# Interface edits in a nanobody against a Pontibacillus tRNA methyltransferase

The nanobody covered a largely helical surface on a tRNA methyltransferase from Pontibacillus, of which the sequence used may represent a single domain. Aliphatic and aromatic side chains from both ends of the target chain came together at this site, interspersed with polar and charged groups. All structures were computed, and changes in binding reflect a model's assessment of each predicted interface rather than measurements.

Target sequence: MKKVISQVVKQKIRNLSVHDLLEQSREFNVPLTKSQATEIVAFLKNSNLNPLDEKDRMKALKKLAQITDPKTAQKVNKIFQEMIKENGLSHWF

Starting nanobody sequence: QLQLVESGGGLVQAGGSMRLSCAASRNLEIDMVGWHRQAPGKQRELVAKILGSVTYYADSVKGRFTISRDNTKNTVYLQMNSLKVEDTAVYYCAALDLFFLRLYWGQGTQVTVSS

Predicted structure:
Amino acid sequence: MKKVISQVVKQKIRNLSVHDLLEQSREFNVPLTKSQATEIVAFLKNSNLNPLDEKDRMKALKKLAQITDPKTAQKVNKIFQEMIKENGLSHWF
Amino acid sequence: QLQLVESGGGLVQAGGSMRLSCAASRNLEIDMVGWHRQAPGKQRELVAKILGSVTYYADSVKGRFTISRDNTKNTVYLQMNSLKVEDTAVYYCAALDLFFLRLYWGQGTQVTVSS
């Protein structure tokens, strides 16, 4: 299951658009400019990150803080942890 | 947004079979889709999940239940065979967007297994 999850997430990243990211960022109350979203998408597509690896997630959060600001990266990390805990997503991984 | 609608529940005698359907408002091919169930007074539990061609089943249902997907109908199925009274529960379809970690739930369908 974990290998298939990683493959699907990488596929979703390859197909990720700036429009999709902006739409989702508004739904999560994490406002991004079009310029910021463009940089984030470019980073994700070029970085070959393993989304299941904690070190790779920390690299992504650091880059997010550089593109936006540390408070935005902290908010995204908090949302991620809350989604895992609140929705019981640990049973899915 | 994603909408999920379960159907196919009802009353069935022990030893019988039933197929549940989860109709989605969009294609689920790259989402992780699962069936959960909640019996009265119990916590909701994962029964089965599917991502691509890879499936998982809880030990309590292995060999009796089969999860499958029809890409042409945006529908995920749970075939339940050799049903037991213990399988009585509300069955929920759930879909997880693996990039944004958005979890979507249907409203549930009641399955009642009588002796």
């Amino acid at each position: 299951m974990k290998k298939v999850i990683s493959q699907v997430v990488k596929q979703k990243i390859r197909n990720l658009s700036v429009h999709d990211l902006l739409e989702q960022s508004r739904e999560f109350n994490v406002p991004l400019t079009k310029s910021q979203a463009t940089e984030i998408v470019a980073f994700l597509k070029n970085s070959n990150l393993n989304p299941l690896d904690e070190k790779d997630r920390m690299k992504a959060l650091k880059k997010l803080a550089q593109i936006t600001d540390p408070k935005t990266a902290q908010k995204v990390n908090k949302i991620f942890q809350e989604m895992i805990k609140e929705n019981g997503l640990s049973h899915w991984f | 947004q994603l909408q999920l609608v379960e159907s196919g529940g009802g009353l069935v005698q022990a030893g019988g079979s039933m197929r549940l359907s989860c109709a989605a408002s969009r294609n689920l091919e790259i989402d992780m889709v699962g069936w959960h169930r909640q019996a009265p007074g119990k916590q909701r539990e994962l029964v089965a999940k599917i991502l691509g061609s890879v499936t998982y089943y809880a030990d309590s249902v292995k060999g009796r239940f089969t999860i499958s997907r029809d890409n042409t109908k945006n529908t995920v199925y749970l075939q339940m065979n050799s049903l037991k009274v213990e399988d009585t529960a509300v069955y929920y379809c759930a879909a997880l967007d693996l990039f944004f970690l958005r979890l979507y739930w249907g409203q549930g369908t009641q399955v009642t297994v009588s002796s």

Residues are numbered sequentially along each chain, without an antibody numbering scheme. Each mutant was made from and compared with the parent, meaning the best design up to that point.

## Leu98 to Trp

Applied to the starting design, Leu98 to Trp was predicted to disfavor binding strongly. In the binder's CDR3, the leucine had rested against target Ile5, Val8 and Phe93. The mutant could not be placed reliably on the target, possibly because the indole was too bulky for that hydrophobic space.

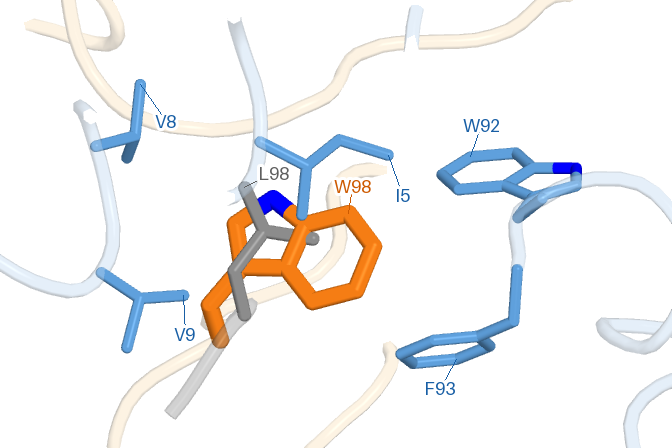
Leu98 to Trp, with the old side chain in gray, the new one in orange, and target residues including Ile5, Val8 and Phe93 in blue. The close-ups each come from a single predicted structure, whose polar contacts are dashed; the description keeps to bonds found in a majority of the models.

## Phe99 to Trp

The sequence containing Phe99 to Trp was modelled as binding far more loosely than the parent. This CDR3 phenyl ring had lain among target Lys12, Ile13, Leu16 and Leu44. No dependable binding geometry emerged with tryptophan, suggesting that aromatic character alone was insufficient and that ring size or shape mattered.

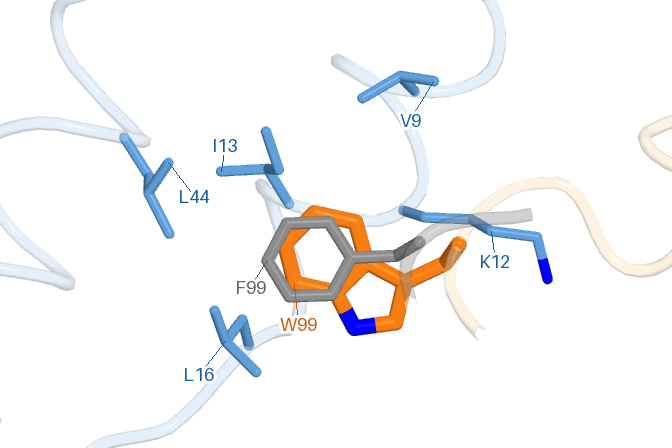
Phe99 to Trp beside target Lys12, Ile13, Leu16 and Leu44.

## Asp97 to Glu and Arg102 to Lys

Together, Asp97 to Glu and Arg102 to Lys were expected to leave the nanobody better able to bind. Both CDR3 edits conserved charge. Binder Glu97 kept the salt bridge to target Lys12 and also packed against that residue, while binder Lys102 kept the salt bridge to target Glu27 but lacked the arginine's contact with target Phe28. This comparison could not separate the two edits, and both were carried forward.

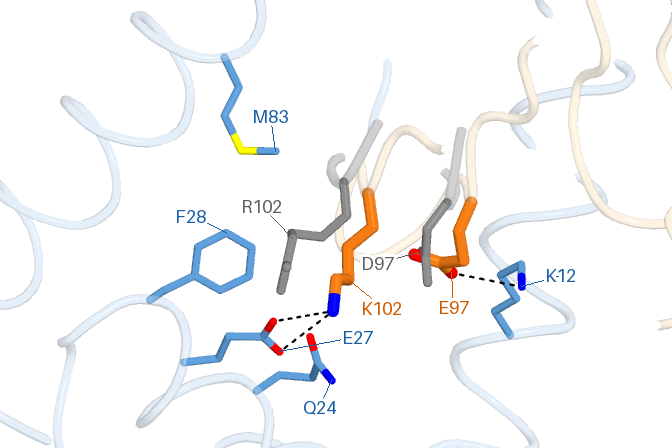
Asp97 to Glu and Arg102 to Lys, with target Lys12, Glu27 and Phe28.

## Met32 to Val

The predicted affinity of the Met32 to Val mutant came out behind that of the new parent. Methionine had reached from CDR1 to target Met1, Ile5 and Trp92, whereas the shorter valine met only Trp92. Losses elsewhere included the hydrogen bond from binder Lys49 to the backbone of target Trp92. Spanning this patch appeared to require a long side chain.

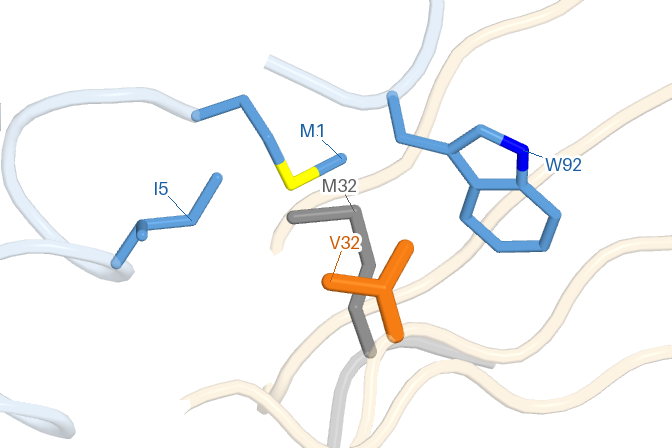
Met32 to Val near target Met1, Ile5 and Trp92.

## Glu97 to Asp

In the parent, Glu97 to Asp was computed to disfavor binding. Aspartate still paired with target Lys12 but no longer packed against it, and contacts gained by neighboring binder residues with target Leu44 and Phe28 did not compensate. Because binder Lys102 was retained, this mutant isolated a benefit of glutamate, plausibly its extra methylene lying along the target lysine.

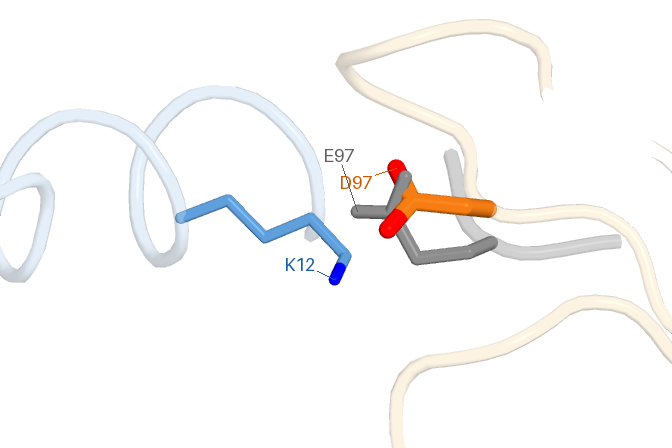
Glu97 to Asp beside target Lys12.

## Leu96 to Arg

With Leu96 to Arg, the nanobody was predicted to hold the target much more loosely. The CDR3 leucine had nestled against target Leu89, Trp92 and Phe93, and the mutant's position on the target was uncertain. Burying a charged guanidinium group in this nonpolar cluster was probably costly.

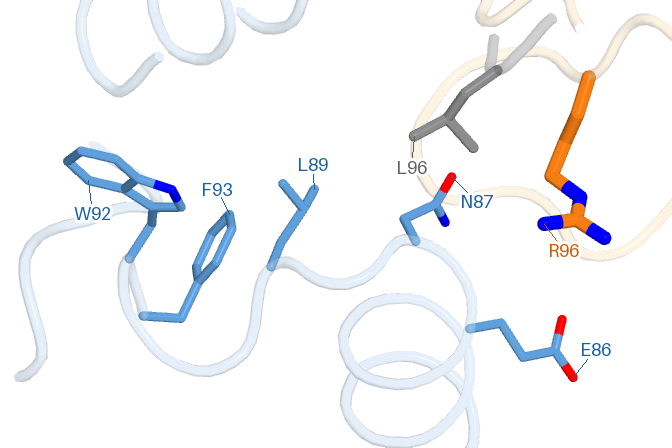
Leu96 to Arg with target Glu86, Leu89, Trp92 and Phe93.

## Thr55 to Tyr and Leu101 to Ile

The combination of Thr55 to Tyr and Leu101 to Ile was expected to leave the nanobody far less able to bind. Binder Thr55, in CDR2, had only grazed target Met1, while binder Leu101, in CDR3, had engaged target Phe80, Met83 and Phe93. No reliable complex was obtained. The added ring, the altered branching or both could have been responsible.

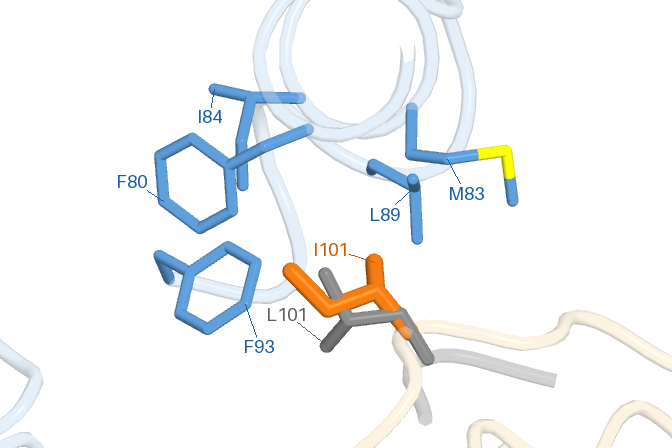
Leu101 to Ile near target Phe80, Met83 and Phe93.

## Leu51 to Ile

Set against the parent, the Leu51 to Ile mutant fell behind in computed affinity. At this CDR2 position, both isomers touched target Met1, Val4, Ile5 and Val8, so the contacts did not explain the difference.

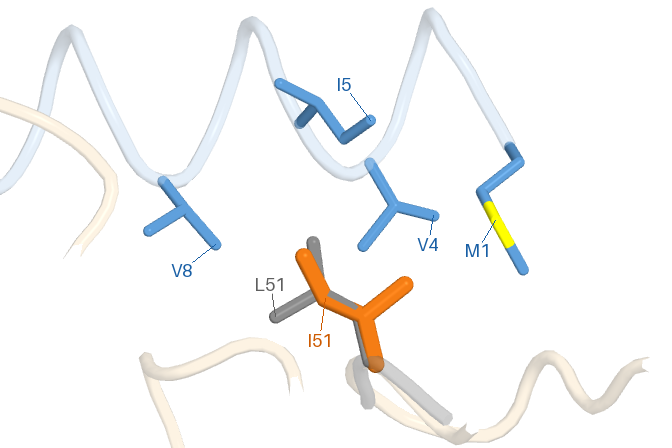
Leu51 to Ile beside target Met1, Val4, Ile5 and Val8.

## Leu51 to Tyr

The edit Leu51 to Tyr was predicted to work heavily against binding. Leucine had fitted against the aliphatic face formed by target Val4, Ile5 and Val8, but the tyrosine mutant had no well-defined placement. A longer, rigid phenol may have been difficult to accommodate so close to the helix.

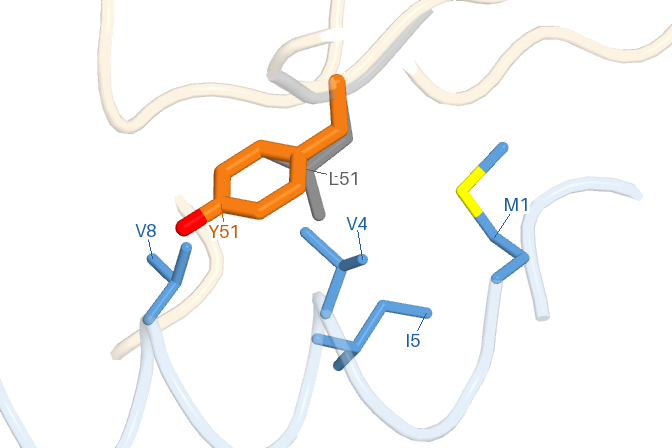
Leu51 to Tyr, laid onto the parent's pose, with target Met1, Val4, Ile5 and Val8.

## Leu51 to Asp

The sequence carrying Leu51 to Asp bound far more weakly in the model. A carboxylate replaced the hydrocarbon that had covered the same helical face, and no trustworthy arrangement of the two chains resulted. The target's valines and isoleucine presumably offered nothing to offset the cost of removing water from that charge.

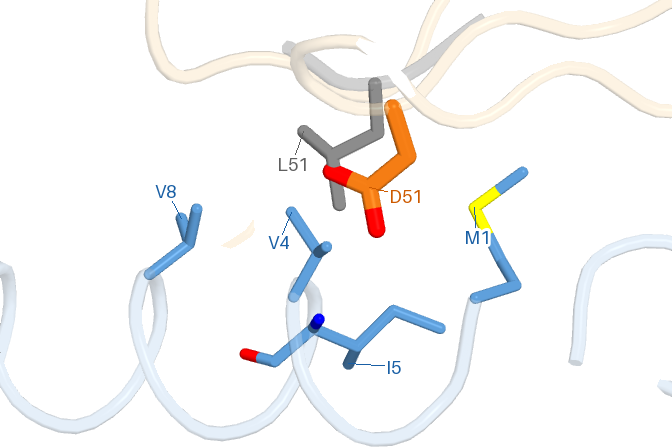
Leu51 to Asp, superimposed on the parent's pose, with target Met1, Val4, Ile5 and Val8.

## Ala94 to Tyr

Ala94 to Tyr was expected to make the nanobody much less capable of binding. The alanine methyl group, at the base of CDR3, had sat directly against target Trp92. The mutant could not be positioned with confidence, consistent with there being little room for another ring beside the indole.

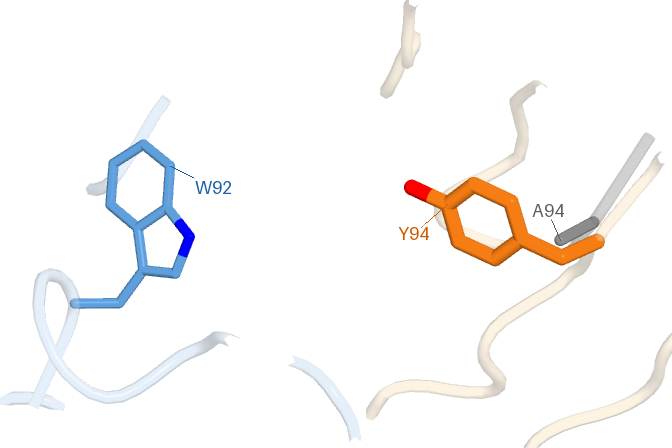
Ala94 to Tyr next to target Trp92.

## Ile30 to Met

The modelled affinity of the Ile30 to Met mutant came out far ahead of the parent's. This CDR1 isoleucine had touched target Lys12, whereas methionine lay along target Val8 and Gln11. Binder Leu103 gained contact with target Leu89, although binder Leu51 and Glu97 lost their packing with target Met1 and Lys12, respectively. A flexible, unbranched chain may have followed the helix more closely. This mutant became the parent.

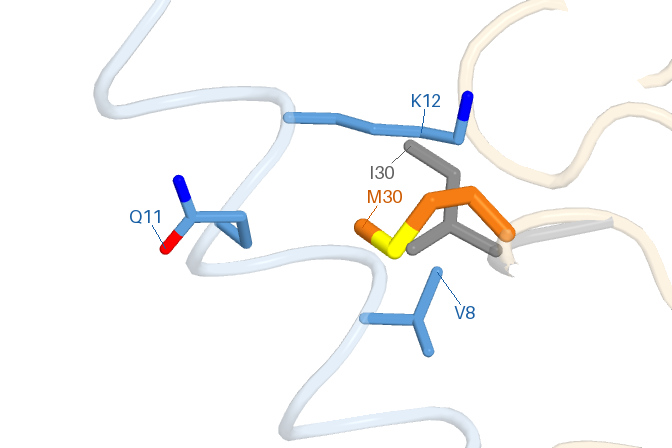
Ile30 to Met with target Val8, Gln11 and Lys12.

## Ala94 to Met

Introduced into this parent, Ala94 to Met was predicted to disfavor binding. Methionine preserved the contact with target Trp92, but binder Leu103 lost its hold on target Leu89 and Trp92. As with tyrosine, added bulk seemed unwelcome, here perhaps because it displaced a neighbor.

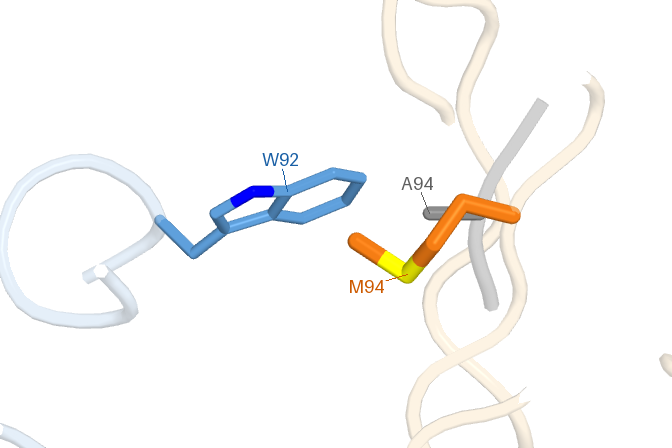
Ala94 to Met next to target Trp92.

## Met32 to Pro and Glu97 to Asp

The sequence containing both Met32 to Pro and Glu97 to Asp was computed to bind far more loosely. In the parent, the methionine had spanned target Met1, Ile5 and Trp92, and the glutamate had formed a salt bridge with target Lys12. The mutant yielded no credible binding mode. Aspartate had been unfavorable in an earlier parent, and proline may have distorted CDR1, but their shares in this result were unresolved.

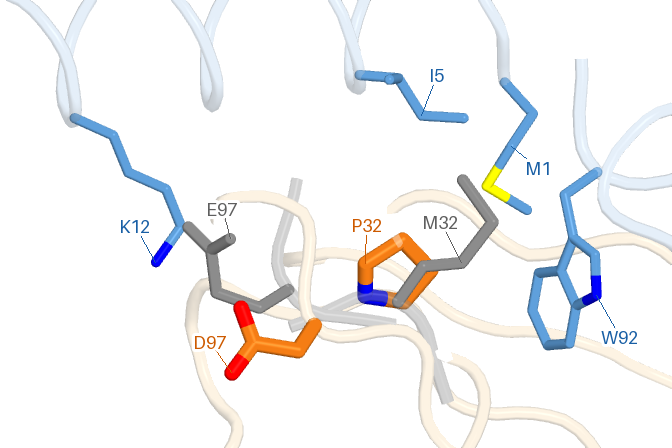
Met32 to Pro and Glu97 to Asp, with target Met1, Ile5, Lys12 and Trp92.

## Met32 to Pro and Phe99 to Leu

Met32 to Pro combined with Phe99 to Leu was expected to leave the nanobody less able to bind. Binder Pro32 reached only target Trp92, and binder Leu99 retained target Lys12 and Leu16 while losing Ile13 and Leu44. Other contacts shifted too, including a new salt bridge between binder Asp31 and target Lys12. Both smaller side chains appeared to cover less hydrophobic surface, so neither could be singled out.

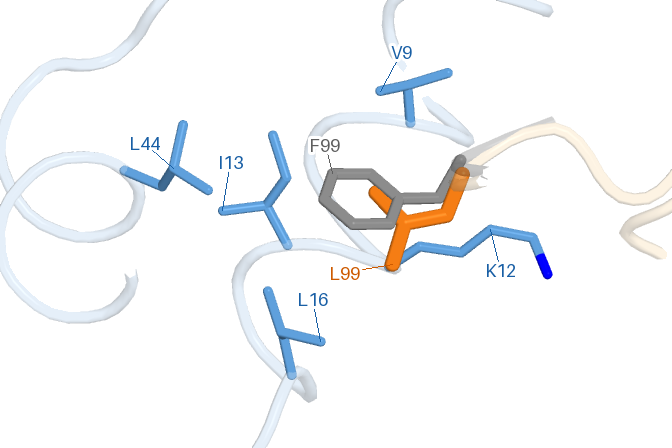
Phe99 to Leu beside target Lys12, Ile13, Leu16 and Leu44.

## Met30 to Trp

In predicted affinity, the Met30 to Trp mutant trailed the parent. Tryptophan remained against target Val8 but missed Gln11, even as binder Asp31 gained a salt bridge to target Lys12 and binder Glu97 packed against that lysine. The rigid indole, like the branched isoleucine, may have matched the helix less well than methionine.

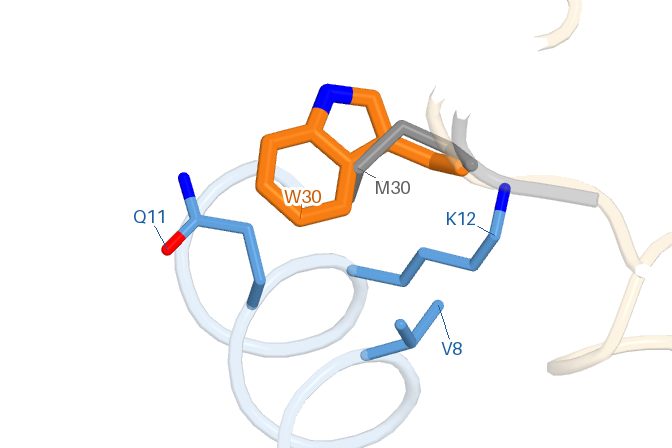
Met30 to Trp with target Val8, Gln11 and Lys12.

## Gly52 to Arg

Applied to the parent, Gly52 to Arg was computed to favor binding. The CDR2 glycine had made no consistent contact, whereas arginine lay across target Val4 and Val8 and hydrogen-bonded to target Gln11. Its aliphatic stem and polar tip appeared to suit a surface where valines adjoined an amide. Binder Glu97 also regained packing with target Lys12, while binder Leu103 lost contact with target Leu89. The edit was carried forward.

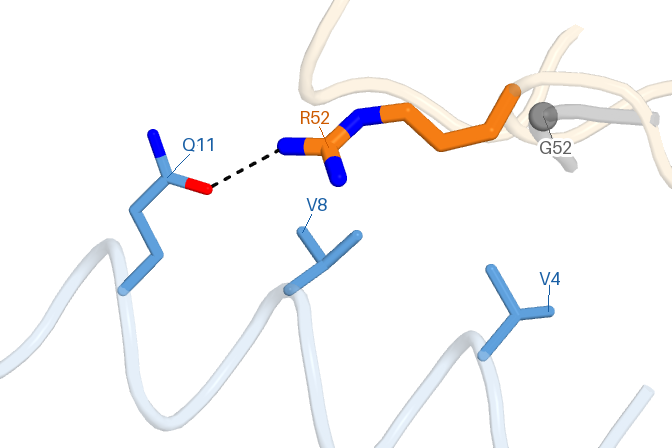
Gly52 to Arg with target Val4, Val8 and Gln11.

## Phe99 to Trp in the Arg52 parent

The sequence containing Phe99 to Trp was predicted to bind much more loosely than the updated parent. This time the indole could be placed, and it kept target Lys12, Ile13 and Leu16 while exchanging Leu44 for Val9. Binder Glu97 lost its packing with target Lys12, and binder Lys102 its hydrogen bond to target Gln24. The larger ring may therefore have unsettled neighboring parts of CDR3.

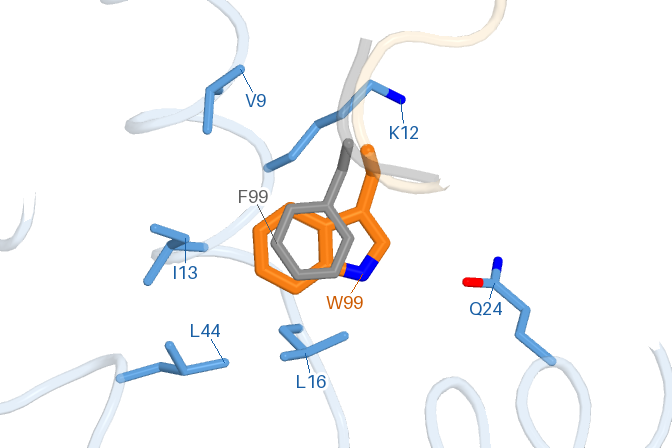
Phe99 to Trp with target Val9, Lys12, Ile13, Leu16, Gln24 and Leu44.

## Leu101 to Val

Leu101 to Val was expected to reduce the nanobody's ability to bind. Valine still met target Phe80 and Met83 but fell short of target Leu89, which leucine had reached in this parent. Binder Leu103 picked up that contact, apparently without making up for the shorter side chain.

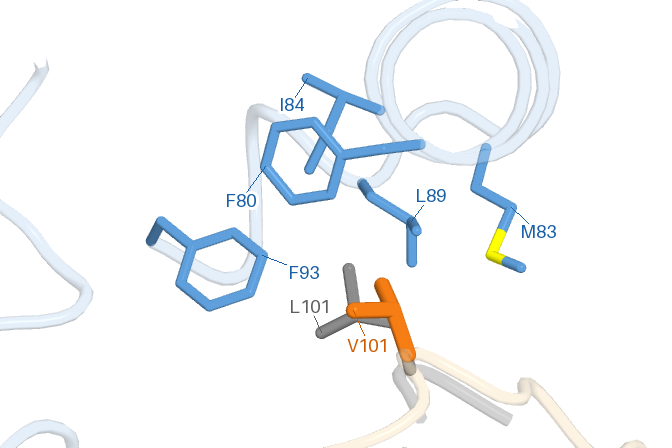
Leu101 to Val near target Phe80, Met83 and Leu89.

## The highest-ranked design and the target's preferences

The best design of the series carried Ile30 to Met, Gly52 to Arg, Asp97 to Glu and Arg102 to Lys. Its predicted binding was far better than that of the starting design, and its interface was modelled with confidence.

Final nanobody sequence: QLQLVESGGGLVQAGGSMRLSCAASRNLEMDMVGWHRQAPGKQRELVAKILRSVTYYADSVKGRFTISRDNTKNTVYLQMNSLKVEDTAVYYCAALELFFLKLYWGQGTQVTVSS

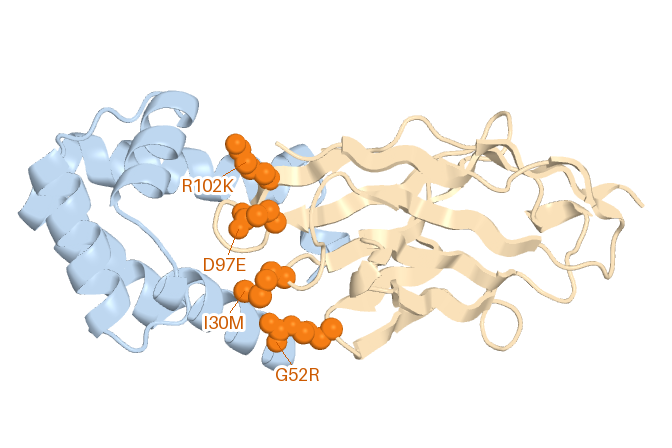
The whole final complex, with the target in pale blue, the binder in pale orange and the side chains that differ from the start as orange spheres.

The predictions favored a closely fitted hydrophobic core in the binder's CDR3. Leucines at positions 96, 98 and 101 covered the target's nonpolar surface around Val8, Phe80, Leu89, Trp92 and Phe93, and phenylalanine at 99 reached target Ile13, Leu16 and Leu44. Beside target Trp92, they favored a small alanine at binder position 94 and a long methionine at 32. Binder His36, Lys49, Val54, Phe100 and Leu103 also contributed contacts but were never varied.

Along the target's N-terminal helix, the preferred binder residues were a flexible methionine at 30, leucine at 51 and an arginine at 52 that combined packing with hydrogen bonding. Glutamate at binder position 97 suited target Lys12 better than aspartate did. Either positive residue at 102 paired with target Glu27, and no separate advantage was established for lysine.

The predictions argued against charges at binder positions 51 and 96, larger rings at 30, 51, 94, 98 and 99, and shorter side chains at 32, 97 and 101. Overall, they favored preserving the size and shape of the hydrophobic core while extending long, flexible side chains toward target Val8, Gln11 and Lys12.